Biochemist: The target is an acyl carrier protein from Paenibacillus: MTEEQVKEKLRAIISEAIEIDEFDDNDEFIRDLGVDSMMTIEIVSRIEKAFKVTIPENSLSEFRDLQHTSRAMSIILKQHELVK

The starting nanobody is: DVQLVESGGGLVQAGGSLRVSCAASGRTDSTDAFGWFRQAPGKEREFVAAIKVSNGSTYYADSVKGRFTISRDSAKNTVYLQMNSLKPEDTAVYYCAALRLTYDDDGGPFVIKMYWGQGTQVTVSS

Structural biologist: All structures and binding effects here are predictions rather than measurements, and they may be mistaken.

Biochemist: Numbering sequentially along each chain, the first step changes the binder with L99V and P109H. What happens?

Structural biologist: Predicted affinity increases greatly, making this the incumbent, the design that later changes build on. In the binder's CDR3 loop, the smaller Val99 keeps leucine's contacts with target Ser37, Thr40 and Ile41, while His109 rests against target Arg64, which proline only grazed. Binder Phe37 and Met114 also gain target Ser45 and Val44, respectively, though binder Tyr103 stops packing against target Arg31. The binder may sit more snugly, but neither change can be credited alone.

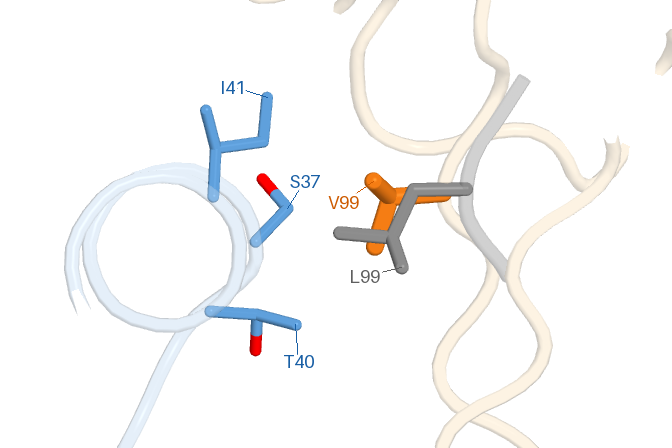
L99V beside target Ser37, Thr40 and Ile41, with the old side chain gray, the new one orange and target residues blue. The close-ups each come from a single predicted structure, whose polar contacts are dashed; the discussion ignores those that don't recur across predictions.

Biochemist: What about I51L with M114H?

Structural biologist: Predicted affinity decreases, so the incumbent stays. Binder residue 51, in CDR2, only brushes target Met38 either way. His114 keeps methionine's contacts with target Val44 and Leu60, adds Ile41 and hydrogen-bonds to Thr40, but binder Val99 loses Thr40 and binder Leu101 loses target Asp36. A polar ring may suit this largely greasy patch less well than flexible methionine.

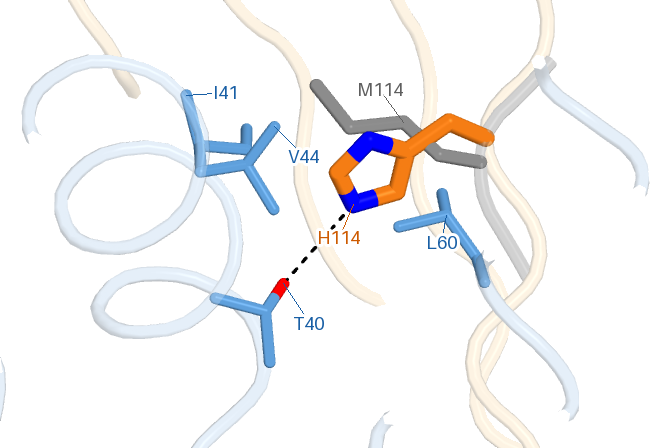
M114H with target Thr40, Ile41, Val44 and Leu60.

Biochemist: How do A33P, I51G and Y59F fare?

Structural biologist: There is a large decrease in predicted affinity. In the incumbent, Ala33 of CDR1 meets target Ser37, Tyr59 of CDR2 meets target Met38, and Ile51 hardly reaches it. The variant cannot be placed reliably, so its contacts are unknown. Proline restricts a backbone and glycine loosens it, so either could disturb these loops.

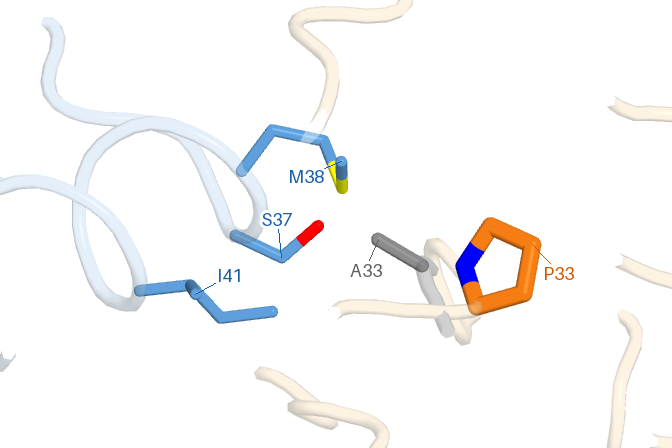
A33P near target Ser37, Met38 and Ile41.

Biochemist: And I112E with Y115K, both in CDR3?

Structural biologist: Predicted affinity decreases sharply. Binder Ile112 lies against target Thr40 and Leu60, whereas Tyr115 only skims target Glu57. No trustworthy pose emerges for the variant, but putting a charged glutamate into a partly hydrophobic site is a plausible cost.

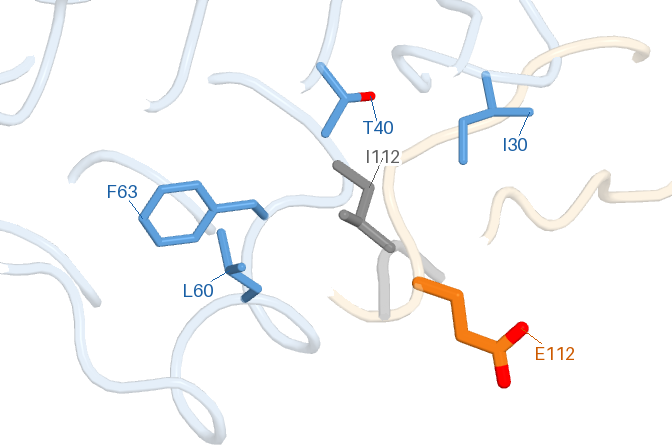
I112E laid onto the incumbent's pose, with target Ile30, Thr40, Leu60 and Phe63.

Biochemist: What comes of L101I and G107L in the same loop?

Structural biologist: Predicted affinity increases, and both changes pass into the new incumbent. Binder Ile101 retains leucine's contacts with target Ile30 and Asp36 and adds Ser37, while binder Ile112 now reaches Ile30 too. Residue 107 has no lasting target contact as glycine or leucine. Isoleucine's branching may fit better, though an effect of Leu107 on loop shape is also possible.

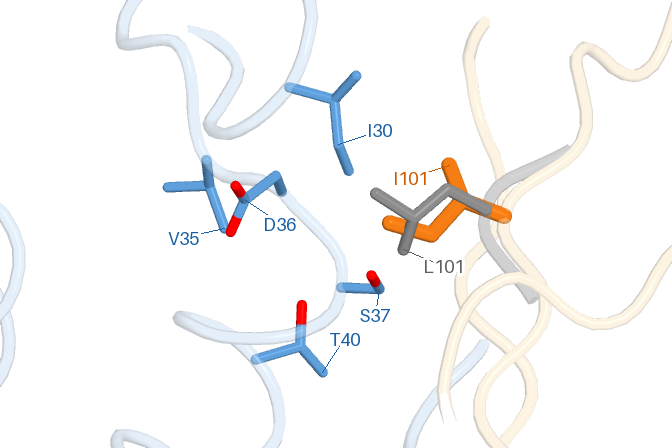
L101I among target Ile30, Val35, Asp36, Ser37 and Thr40.

Biochemist: Where do I101N and I112W lead?

Structural biologist: To a decrease in predicted affinity. Binder Asn101 keeps target Ile30, gives up Asp36, and hydrogen-bonds to Thr40 and the Ser37 backbone. Trp112 also hydrogen-bonds to target Thr40 and spreads beyond isoleucine's Ile30 and Thr40 to Phe29, Val35, Ile43, Leu60 and Phe63. These richer contacts don't explain the result. Perhaps burying an amide or accommodating a bulky ring costs more than it returns.

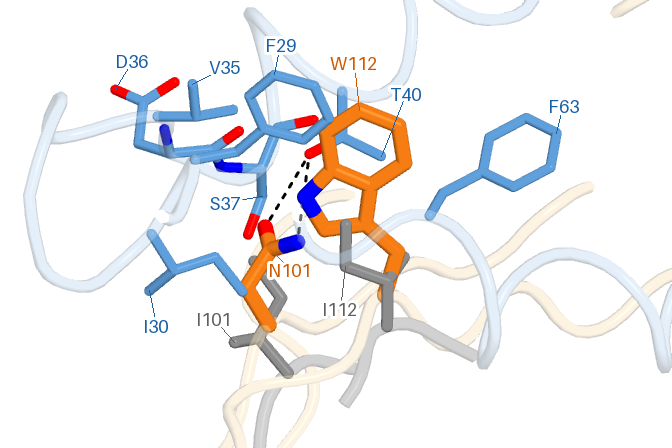
I112W and I101N with target Phe29, Ile30, Val35, Asp36, Ser37, Thr40 and Phe63.

Biochemist: What do D32K, F34P and I112L do?

Structural biologist: They greatly decrease predicted affinity. In CDR1, Lys32 presses on target Ser37, which aspartate only grazed, and Pro34 loses phenylalanine's faint contact with target Ile41. Leu112 keeps target Ile30 and Thr40. Elsewhere, binder Ala33 gains target Met38, but binder Ile101 and Phe110 lose target Ser37 and Arg31, respectively. The charge reversal or the proline might shift the loops, and leucine's shape could contribute.

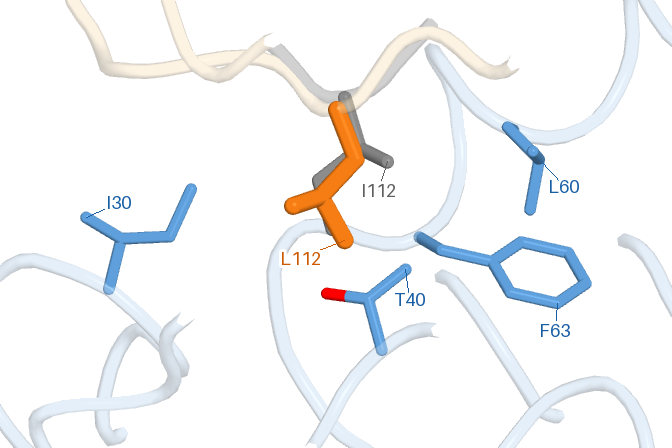
I112L beside target Ile30, Thr40, Leu60 and Phe63.

Biochemist: How about D32T and A50M?

Structural biologist: Predicted affinity decreases steeply, and the variant has no dependable pose. In the incumbent, Asp32 is marginally in touch with target Ser37, while Ala50 in CDR2 sits directly against target Met38. Where a methyl group already reaches the target, a long methionine may not fit.

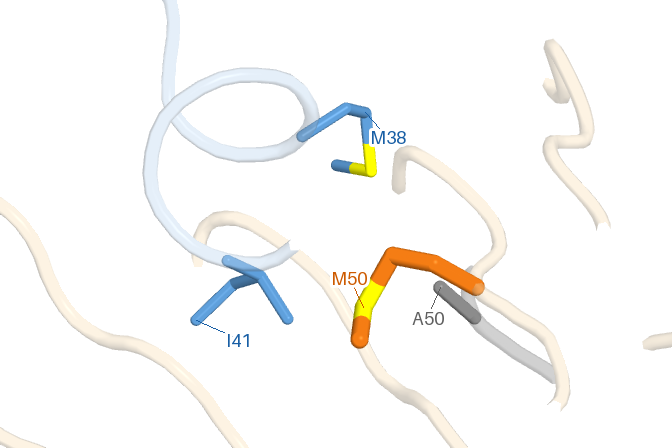
A50M next to target Met38 and Ile41.

Biochemist: Suppose the step is D32N with I112P.

Structural biologist: That gives a large decrease in predicted affinity. Binder Asn32 settles against target Ser37, while Pro112 keeps target Thr40 but loses Ile30. Binder His109 gains target Glu28, yet binder Ile101 and Phe110 let go of target Asp36 and Arg31. Proline may reshape CDR3, although losing the charge at binder position 32 could matter as well.

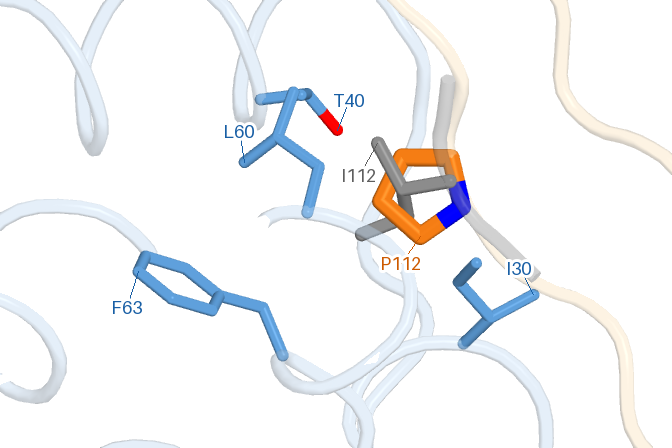
I112P with target Ile30, Thr40, Leu60 and Phe63.

Biochemist: What follows from D32E, Y59F and F110L?

Structural biologist: Predicted affinity decreases. Binder residues 32 and 59 stay at the fringes of target Ser37 and Met38. In CDR3, Leu110 holds target Ile30 but lacks phenylalanine's contact with Arg31, and Ile101 loses target Ser37. The thinner packing might contribute, but it doesn't establish which change is responsible.

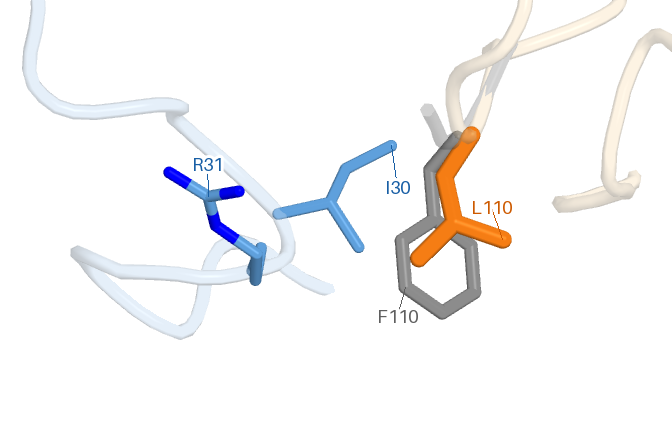
F110L beside target Ile30 and Arg31.

Biochemist: And I112L paired with D32R?

Structural biologist: The decrease in predicted affinity is large. Binder Arg32 makes fuller contact with target Ser37 than aspartate does, and Leu112 keeps target Thr40 without Ile30. Both steps containing Leu112 also put a positive charge at binder position 32, so the two effects cannot be separated.

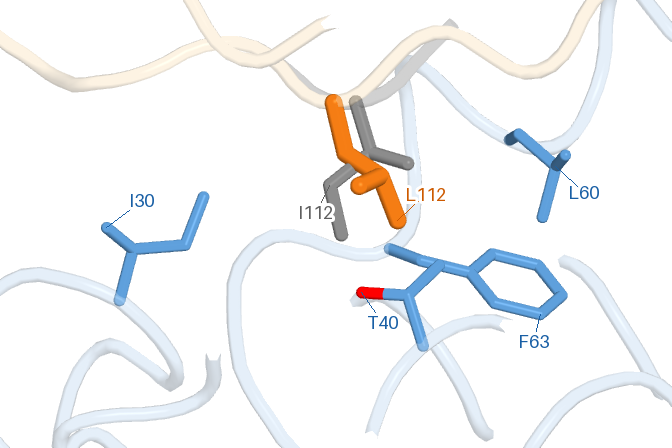
I112L near target Ile30, Thr40, Leu60 and Phe63.

Biochemist: What is the result of I51V, I101V and Y115P?

Structural biologist: Predicted affinity decreases. Binder Val101 retains target Ile30 but loses Asp36 and Ser37, suggesting that it is too short to span the site. Val51 loses a faint contact with target Met38. Pro115, like tyrosine, only skims target Glu57, but neighboring binder Trp116 now loses that residue, so a backbone effect is possible too.

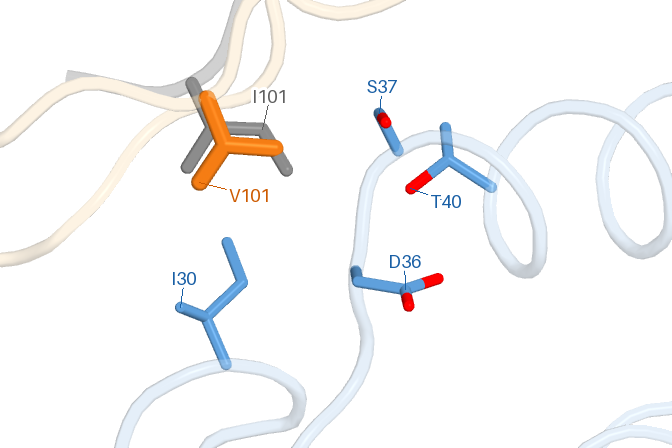
I101V with target Ile30, Asp36, Ser37 and Thr40.

Biochemist: How does the binder take G35D, Y59H and F110Y?

Structural biologist: Its predicted affinity decreases greatly, and its placement becomes uncertain. In the incumbent, Gly35 of CDR1 makes no stable target contact, Tyr59 brushes target Met38, and Phe110 lies against target Ile30 and Arg31. Aspartate could crowd the binder's own structure where glycine leaves little room, but without a pose that is conjecture.

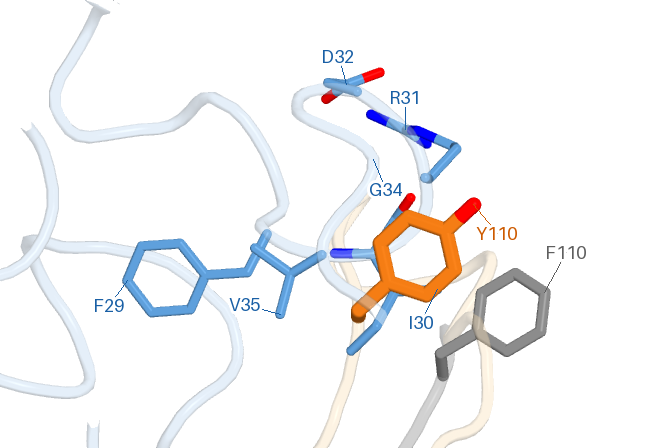
F110Y laid onto the incumbent's pose, with target residues including Phe29, Ile30, Arg31 and Val35.

Biochemist: What about V99G and I112K?

Structural biologist: Predicted affinity decreases sharply, with no reliable pose to inspect. Glycine removes the binder side chain that meets target Ser37, Thr40 and Ile41, and lysine puts a charge where isoleucine meets target Ile30 and Thr40. Either could undermine the central nonpolar packing.

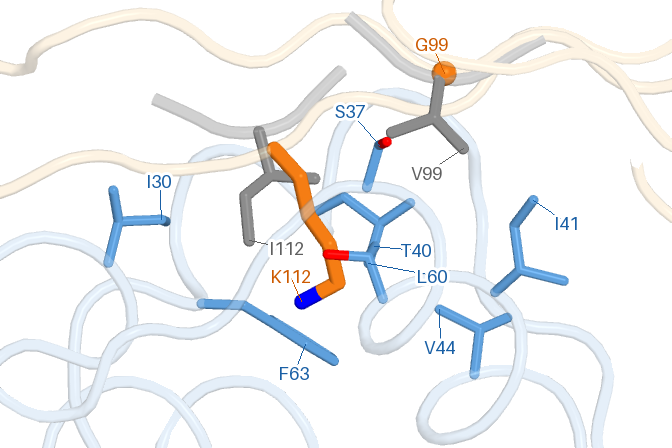
I112K and V99G laid onto the incumbent's pose, with target Ile30, Ser37, Thr40, Ile41, Val44, Leu60 and Phe63.

Biochemist: And F34N with I112V?

Structural biologist: Predicted affinity is essentially unchanged, and the incumbent stays. Binder residue 34 grazes target Ile41 in both forms. Val112 trades isoleucine's packing for glancing contacts with target Ile30, Thr40, Leu60 and Ser61. Unless the changes offset each other, close packing by a large side chain at 112 seems dispensable.

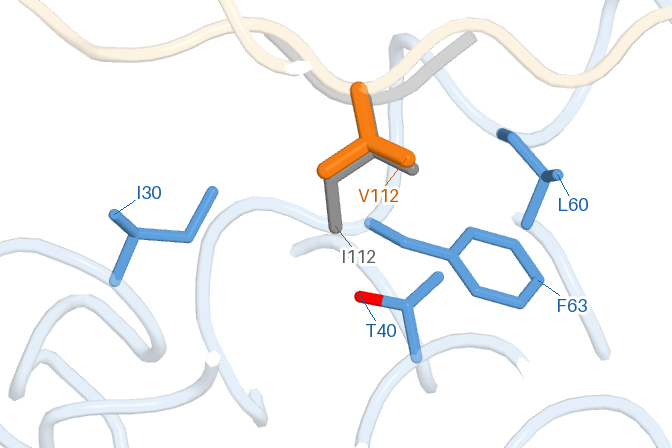
I112V beside target Ile30, Thr40, Leu60 and Phe63.

Biochemist: What happens with D32T and F110N?

Structural biologist: Predicted affinity holds about level, so neither is kept. Binder Thr32 still only brushes target Ser37, and Asn110 keeps target Ile30 without Arg31. Binder Ile101 loses Ser37, but binder Thr31 and Val99 gain backbone hydrogen bonds to it, perhaps compensating. Since D32T is tolerated here, A50M becomes the likelier cause of the decrease when those two come together.

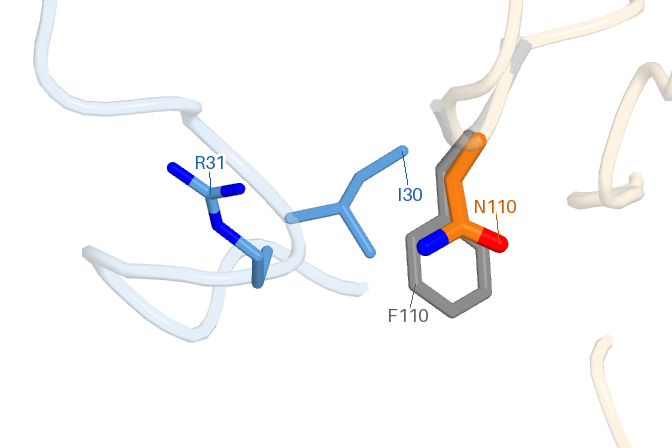
F110N with target Ile30 and Arg31.

Biochemist: How do K52D, D106S and I112A turn out?

Structural biologist: Predicted affinity increases, and all three enter the incumbent. In CDR2, Asp52 keeps target Met38 but gives up lysine's salt bridge to target Asp36. In CDR3, residue 106 has no persistent target contact either way, and Ala112 keeps target Thr40 without Ile30. Binder Asp32 now packs against and hydrogen-bonds to target Ser37, and binder Ala33 gains Met38, while binder Ile101 and Phe110 lose Ser37 and Arg31. Closer seating of CDR1 may outweigh those losses, but no single change is isolated.

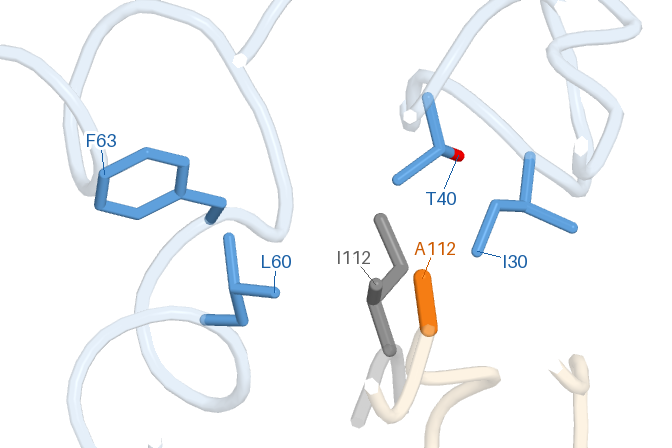
I112A near target Ile30, Thr40, Leu60 and Phe63.

Biochemist: What do D32N and A50V do from there?

Structural biologist: Predicted affinity decreases greatly, so both are dropped. Binder Asn32 preserves the packing and hydrogen bond with target Ser37, and Val50 meets target Met38 and Ile41 as alanine does. However, binder Asp52 now lies close to target Asp36. Repulsion between them, crowding by valine or the lost charge at binder position 32 could each contribute.

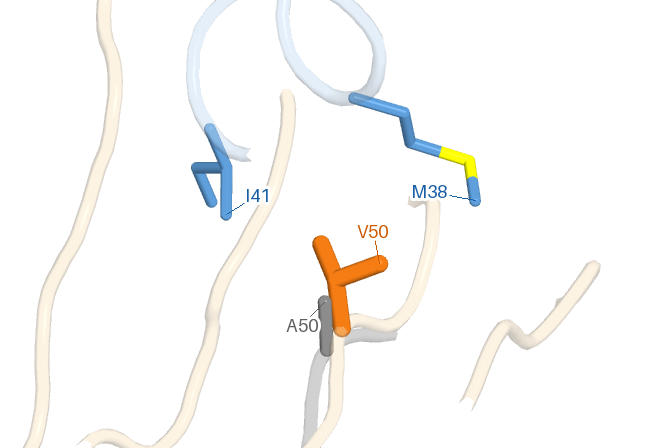
A50V beside target Met38 and Ile41.

Biochemist: Which design is best overall?

Structural biologist: The incumbent carrying K52D, L99V, L101I, D106S, G107L, P109H and I112A. Its predicted affinity is far above the starting design's, and its interface is modelled with confidence: DVQLVESGGGLVQAGGSLRVSCAASGRTDSTDAFGWFRQAPGKEREFVAAIDVSNGSTYYADSVKGRFTISRDSAKNTVYLQMNSLKPEDTAVYYCAAVRITYDDSLGHFVAKMYWGQGTQVTVSS

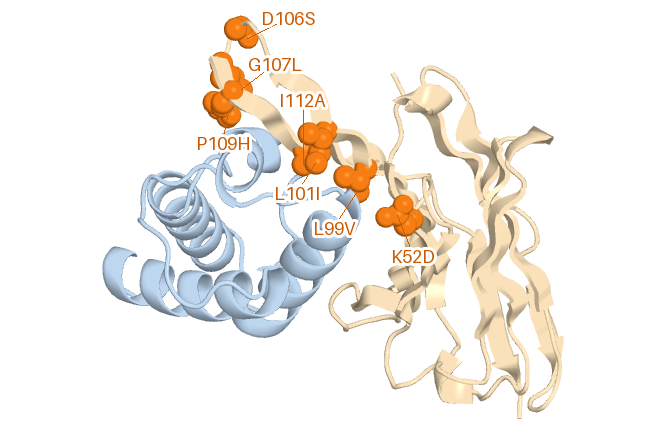
The final complex, with the target pale blue, the binder pale orange and side chains that differ from the start as orange spheres.

Biochemist: So what does this target want from a binder?

Structural biologist: The predictions favor compact, mostly nonpolar side chains against the target helix bearing Ser37, Met38, Thr40 and Ile41. Binder Ala33, Ala50, Val99 and Ala112 supply them, and binder Asp32 adds a hydrogen bond to Ser37. Binder Asp52 meets Met38, and the original salt bridge at that position appears unnecessary.

Larger groups surround that center. Binder Ile101 and Phe110 cover target Ile30, framework Phe37 and Phe47 cover target Ile41 and Ser45, and binder Met114 lies on target Val44 and Leu60. At the rim, binder Arg45 forms a salt bridge with target Glu48, while binder His109, Val111 and Trp116 meet target Arg64, Ser61 and Glu57, respectively.

Because the changes come in groups, the cautions are inferences. On the binder, the predictions disfavor charge or great bulk at 112, enlarging Ala50, a positive residue or asparagine at 32, shortening Ile101, polar replacements at 101 or 114, and new prolines in the loops. They seem to reward a comfortable fit more than extra contacts or hydrogen bonds.